Editing a minibinder against transcription elongation factor GreAB

The target was transcription elongation factor GreAB from a Bacillota bacterium.

Target sequence: MGRGPKNMGKYVLSEPIYENLLQQLVSIEEQKEQQINNFLCTSPRERDECIQILKKYLNCLDQILRTAERNNTAQDEMPFVTVDSYVQLYDYETATIDEFRVISPFNEQVEFNDISFLSPLGKELLMKKVDEEVIVKAPGGTFRYRIESIRM

Starting binder sequence: MISFEELLEEILEELEEEGFSEKDRERFVFSARQYVKINNGDIKTDEEAEKFFERAIAKVFIIMPFPRVGR

Modelled complex:
Amino acid sequence: MGRGPKNMGKYVLSEPIYENLLQQLVSIEEQKEQQINNFLCTSPRERDECIQILKKYLNCLDQILRTAERNNTAQDEMPFVTVDSYVQLYDYETATIDEFRVISPFNEQVEFNDISFLSPLGKELLMKKVDEEVIVKAPGGTFRYRIESIRM
Amino acid sequence: MISFEELLEEILEELEEEGFSEKDRERFVFSARQYVKINNGDIKTDEEAEKFFERAIAKVFIIMPFPRVGR
Repeated sequence: MGRGPKNMGKYVLSEPIYENLLQQLVSIEEQKEQQINNFLCTSPRERDECIQILKKYLNCLDQILRTAERNNTAQDEMPFVTVDSYVQLYDYETATIDEFRVISPFNEQVEFNDISFLSPLGKELLMKKVDEEVIVKAPGGTFRYRIESIRM
Repeated sequence: MISFEELLEEILEELEEEGFSEKDRERFVFSARQYVKINNGDIKTDEEAEKFFERAIAKVFIIMPFPRVGR
């Protein structure tokens, strides 16, 4: 699946956010084939899934960067969940807030609250917007979240 | 009631048998402990404590990317 069913719309981006997204696009495009080929997966299915997620993500970034308006006074709030963004999630079952950073599976340095976009939760979060709900089904239960905030 | 540490030990044995790496298991332990610290405020009964711990552990499974079977 390339892009979602609808365009993200036109965004107004601060210069730091625009530059961050542009740098991501360039960096991932330059390195994706080598990183995927060196990725030590035990399953061709998992490798194909990584390729499809990256392809969809890059297509979204490209469209946003080509259509975005840049504004020095724009807020630094992220318009959707990106790689390296911090996401606050409201858990409907416990009425608590969780915070995670969504990362690439190729990251060499991983911190405590980092989740890969290949994880069950990370797959559902990538490219989602504030106020969207995310449902993750796993052994032991179903998790239902609402995205409360997205930041760099 | 089973303590969080006893439950954690049982789960770590299962994760090792399922092929999770030592690094992934360490992340699991850390995440589970942090979640329990943050969310353990109003637990009043042993039954509530067990449900809370089970949900904390289940949550960690949705943040881990892939098991490392046969490693």

All structures described here were computed models of binder and target, and all binding outcomes were predictions from them, not measurements.

Variant 1. Following F66M, the complex showed essentially unchanged predicted binding. The edit replaced an aromatic ring in a binder loop with a flexible, nonpolar chain. Neither form could be placed reliably on the target, so there were no contacts to compare. The starting design remained the parent sequence.

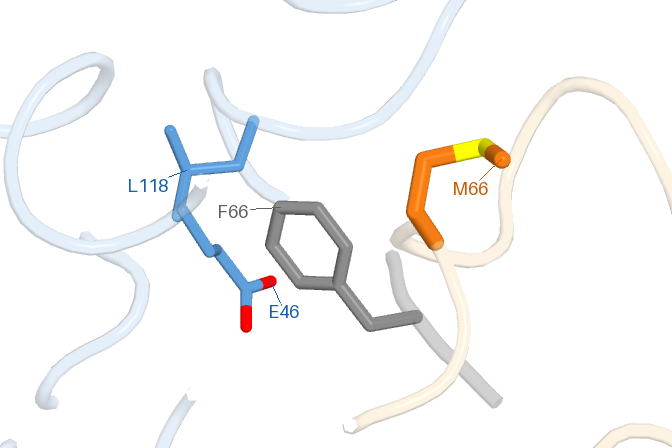
F66M near target E46 and L118, with the old side chain in gray, the new one in orange and target residues in blue. These views use one predicted model apiece and draw its polar contacts as dashes; the text goes by what most predictions agree on, which may be fewer bonds.

Variant 2. With I62Q, predicted binding stayed about where it was. A branched hydrocarbon in the binder's helix 3 became a polar amide, but the binding position was uncertain both before and after. The edit was not kept.

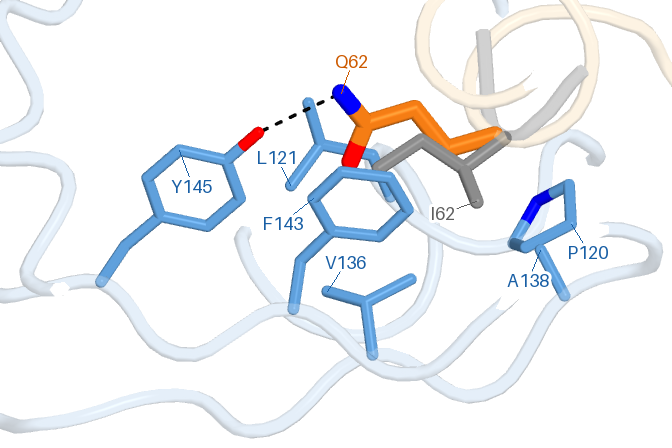
I62Q with nearby target residues, including P120, L121, V136 and F143.

Variant 3. The N39R+I63L form was predicted to grip the target about as tightly as the parent sequence. It added a positive charge to the binder's helix 2 and moved a side-chain branch in helix 3. The binder still had no dependable placement, and neither edit was retained.

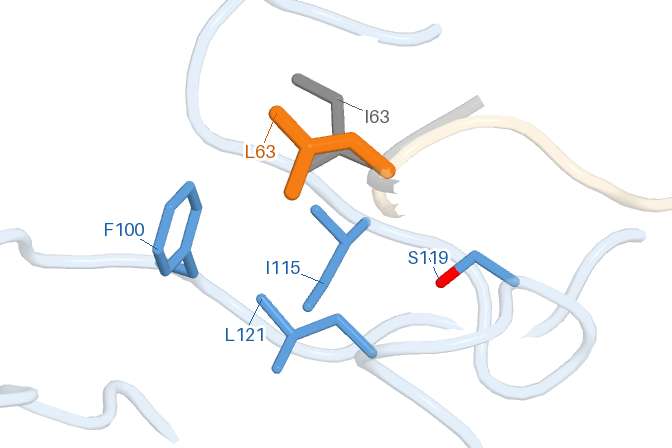
I63L with target F100, I115, S119 and L121.

Variant 4. After M64F, the computed affinity was about the same. The original loop methionine had no reliable position against the target, and the phenylalanine only grazed target S119 and P120. Such glancing contact presumably buried too little of the ring to matter. The parent sequence stood.

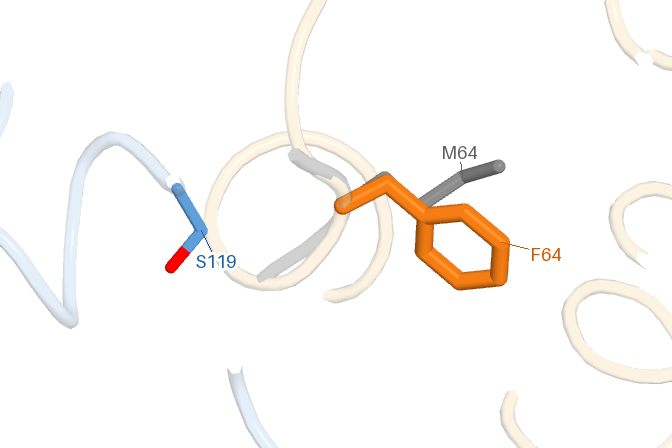
M64F beside target S119.

Variant 5. Following K59N+M64W, the complex showed impaired predicted binding. The binder lost a positive charge in helix 3 and gained a bulky ring in the following loop. With no trustworthy arrangement of either complex, contacts could not explain the decline or assign it to one edit. Both were dropped.

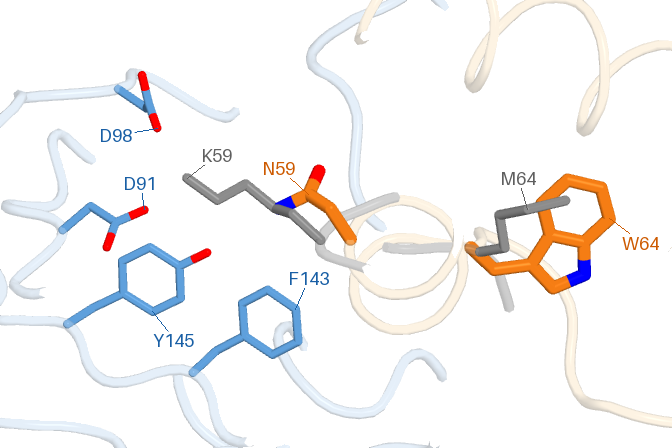
K59N+M64W, with target D91, D98, F143 and Y145 drawn.

Variant 6. For R55Y+F61M, predicted binding hardly moved. In the binder's helix 3, a charged side chain became aromatic and an aromatic one became flexible. The docking remained uncertain, so the result said little about what either position would need in a formed interface. The pair was set aside.

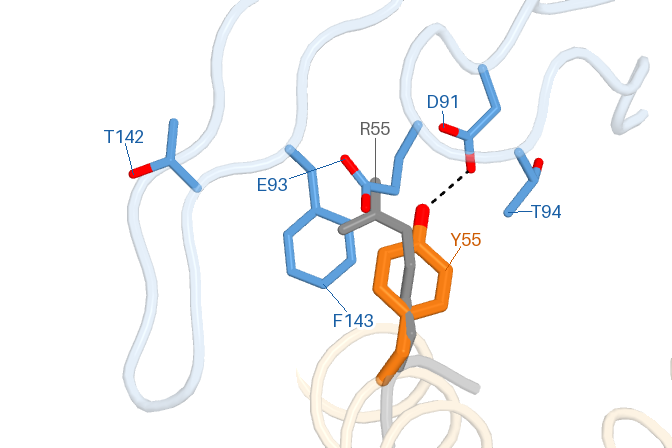
R55Y with target D91, E93, T94, T142 and F143.

Variant 7. The I38A form was predicted to grip the target more tightly. The binder could now be placed on the target, although the new alanine in helix 2 made no consistent contact with it. Direct contacts therefore did not explain the gain. Removing the bulky isoleucine may have let the helices settle against the surface, and alanine also favors helical structure. I38A entered the parent sequence.

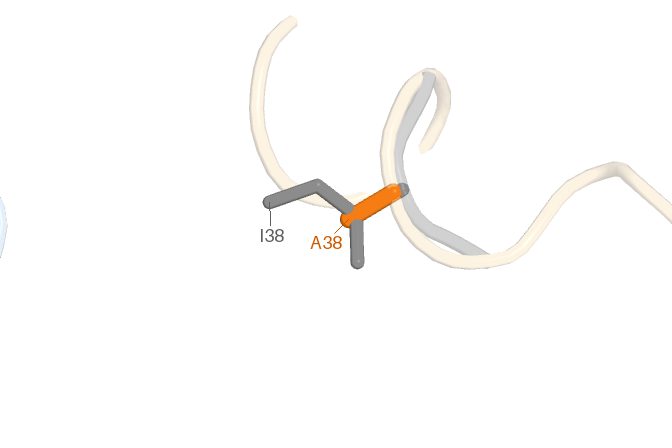
I38A, with the old binder laid onto the new pose and no target residue close enough to draw.

Variant 8. After A58S+F66M, the expected affinity was much the same. Binder A58, in helix 3, had rested against target G140 and F143, whereas serine touched only F143. In the binder loop, F66 had brushed target E46 and L118, and methionine brushed only E46. Serine's small size and the faintness of the loop contacts probably made the pair tolerable. It was not carried forward.

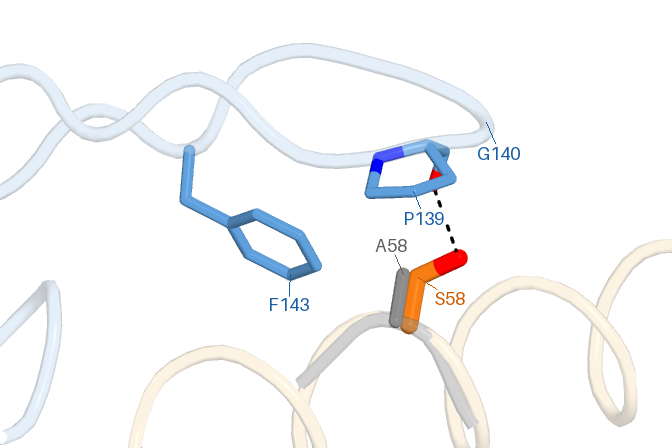
A58S with target P139, G140 and F143.

Variant 9. Following I63L, the complex showed greatly improved predicted binding. In the binder's helix 3, isoleucine had packed against target F100 and I115. Leucine kept these partners and also reached target L121, suggesting that a branch farther from the backbone fitted this hydrophobic patch better.

The binder also shifted. Its K23, E26 and R27 took over from F30 and Q34 in packing against target F112, and R27 hydrogen-bonded to that residue's backbone, while binder R55 lost a salt bridge to target D91. The same edit had brought no gain in variant 3, so its benefit apparently depended on having A38, on the absence of N39R, or on both. I63L joined I38A in the parent sequence.

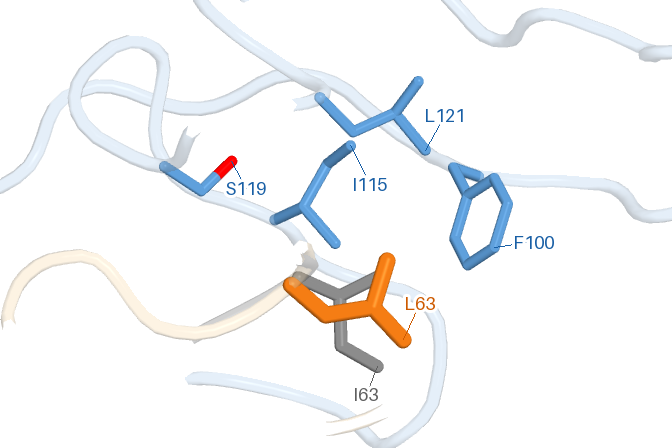
I63L among target F100, I115, S119 and L121.

Variant 10. With R55L, predicted binding fell sharply. From the binder's helix 3, arginine had formed a salt bridge with target E93, hydrogen-bonded to the backbone of target G140 and T142, and lain against target F143. Leucine, with neither charge nor side-chain hydrogen-bond donors, preserved only the F143 contact.

The binder moved, bringing its F61 against target P139 and its I62 against target L121 and Y145, but its K23, E26 and R27 no longer packed on target F112. The arginine's polar bonds thus seemed to hold the whole binder in register, a role that variant 6, lacking a settled interface, could not have revealed. The edit was rejected.

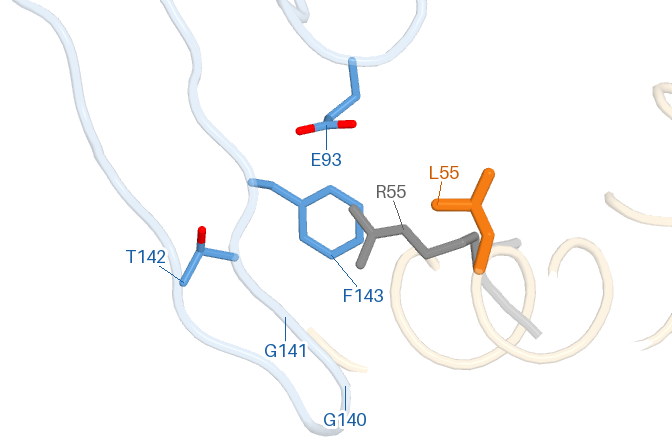
R55L with target E93, G140, G141, T142 and F143.

Variant 11. The Q34M+A58M form was predicted to grip the target far less tightly. Binder Q34, in helix 2, had hydrogen-bonded to target T96 and D98, while methionine found no lasting partner. At binder position 58, methionine extended alanine's contacts with target G140 and F143 to include A138, P139 and G141.

In the shifted complex, binder I62 packed against target L121, but binder K23 and E26 left target F112, and binder Y35 lost its hydrogen bond to target E93. Lost polar bonds, crowding at position 58, or both could have been responsible. Neither edit was kept.

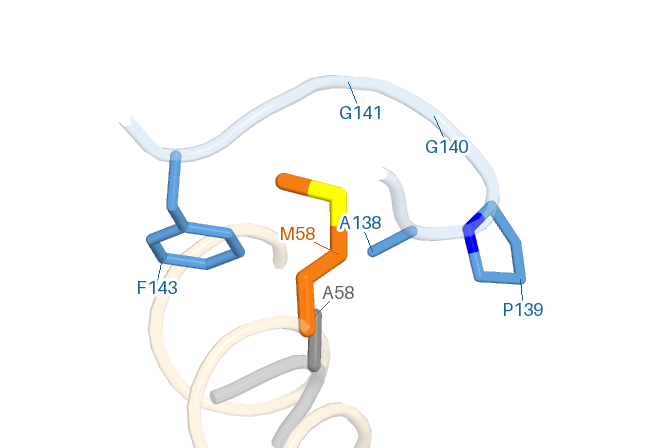
A58M with target A138, P139, G140, G141 and F143.

Variant 12. After R27M+A58K, the computed affinity was much lower. Binder R27, in helix 2, had packed against target F112 and hydrogen-bonded to the backbone of target F112 and D114, bonds that a methionine side chain could not donate. Lysine put a long, charged chain where binder A58 had met target G140 and F143. The binder no longer docked reliably, and either edit might have been the cause. The parent sequence was retained.

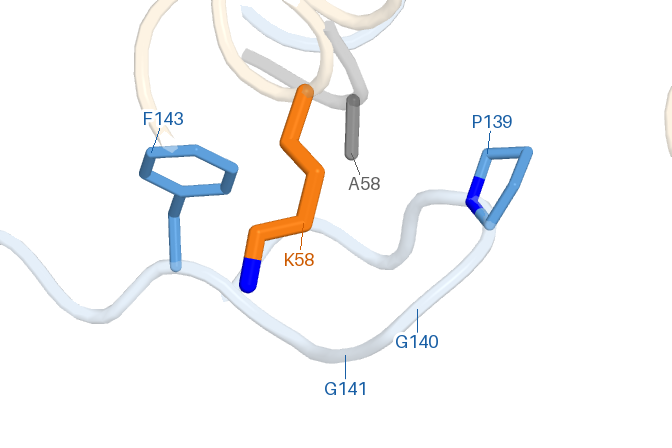
A58K with target P139, G140, G141 and F143.

Variant 13. Following I62H, the complex showed severely impaired predicted binding. Binder I62, in helix 3, had nestled against target P120, V136 and F143, with a backbone-to-backbone hydrogen bond to target L121. With histidine, no dependable placement remained. A flat, polar ring probably suited this nonpolar site poorly. Polar glutamine had made little difference in variant 2, but that binder had no settled interface to lose. The isoleucine stayed.

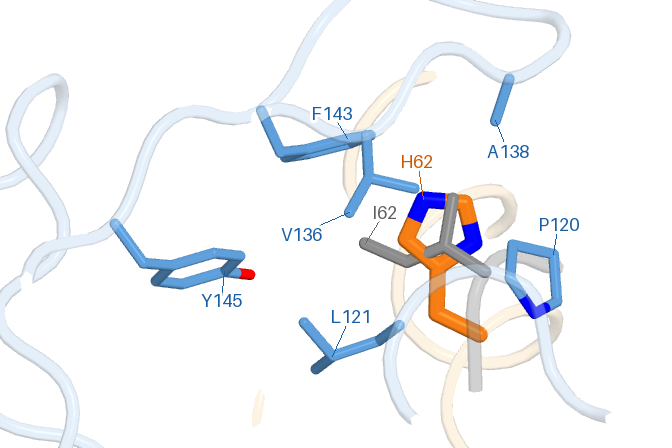
I62H with target P120, L121, V136, A138, F143 and Y145.

Variant 14. For S3D+M64L, predicted binding dropped steeply. Binder position 3, near the N terminus, made no persistent target contact in either form, and leucine at loop position 64 skimmed target S119 and P120 just as methionine had. Elsewhere, binder Q34 lost its hydrogen bonds to target T96 and D98, and binder Y35 stopped packing against target T94. The local contacts did not account for these distant losses. Both edits were discarded.

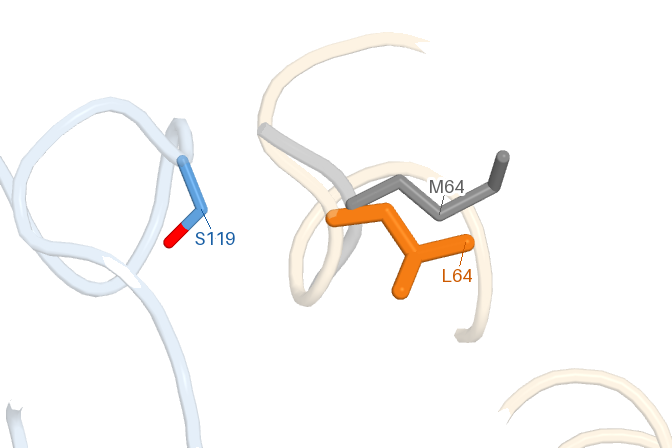
M64L beside target S119.

Variant 15. The R27E+R55A form was predicted to hold the target much more weakly, and its placement became uncertain. Glutamate could not replace the hydrogen bonds from binder R27 to the backbone of target F112 and D114, and it brought negative charge to an acidic region. Alanine could not supply binder R55's salt bridge to target E93 or its bonds to target G140 and T142. The result agreed with variant 10, although the two edits could not be weighed separately. The parent sequence kept both arginines.

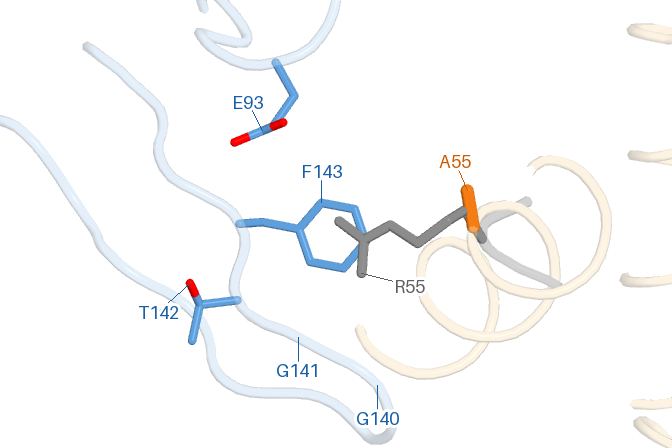
R55A with target E93, G140, G141, T142 and F143.

Variant 16. After K23L+F30K, the expected affinity was higher. Both edits lay in the binder's helix 2. Leucine at position 23 packed against target F112, as lysine had. Binder F30 had only grazed target D98, whereas the new lysine lay against target F112, and binder R55 gained packing against target E93. Leucine and the hydrocarbon stem of lysine may together have covered the aromatic ring better, but neither edit was tested alone. Both were kept.

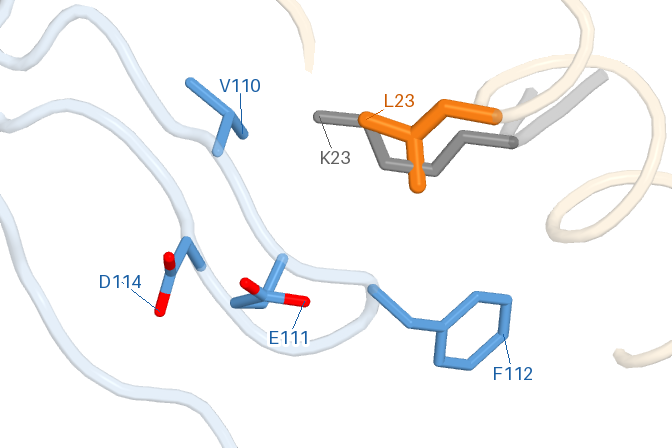
K23L with target V110, E111, F112 and D114.

The best design overall was variant 16, carrying K23L+F30K+I38A+I63L. It had a confidently modeled interface and was predicted to bind far better than the starting design.

Final binder sequence: MISFEELLEEILEELEEEGFSELDRERFVKSARQYVKANNGDIKTDEEAEKFFERAIAKVFILMPFPRVGR

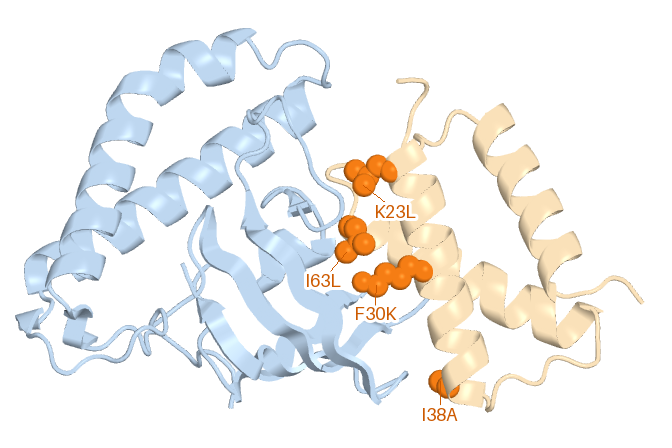
The final complex, with the target in pale blue, the binder in pale orange and side chains that differ from the start as orange spheres.

For this target, the predictions favored hydrophobic packing bordered by polar anchors. On the binder's helix 3, they favored aliphatic side chains at I62, against target P120, V136 and F143, and at L63, against target F100, I115 and L121. Position 58 appeared to need a small residue beside target G140 and F143. Binder R55 supplied positive charge for target E93 and donors for the target backbone at G140 and T142, while binder K59 formed salt bridges with target D91 and D98. In the following loop, binder F66 packed against target T42, E46 and L118.

On helix 2, the favored design surrounded target F112 with L23, E26, R27 and K30, the arginine also bonding to the target backbone. Binder Q34 and Y35 offered hydrogen bonds to target D98 and E93, respectively, and joined the small A38 against target T94.

The predictions argued most directly against leucine at binder position 55, histidine at 62 and a return to isoleucine at 38 or 63. With less certainty, because the edits came in pairs, they disfavored long side chains at 58, loss of the polar groups at 27, 34 or 59, and the combination S3D+M64L.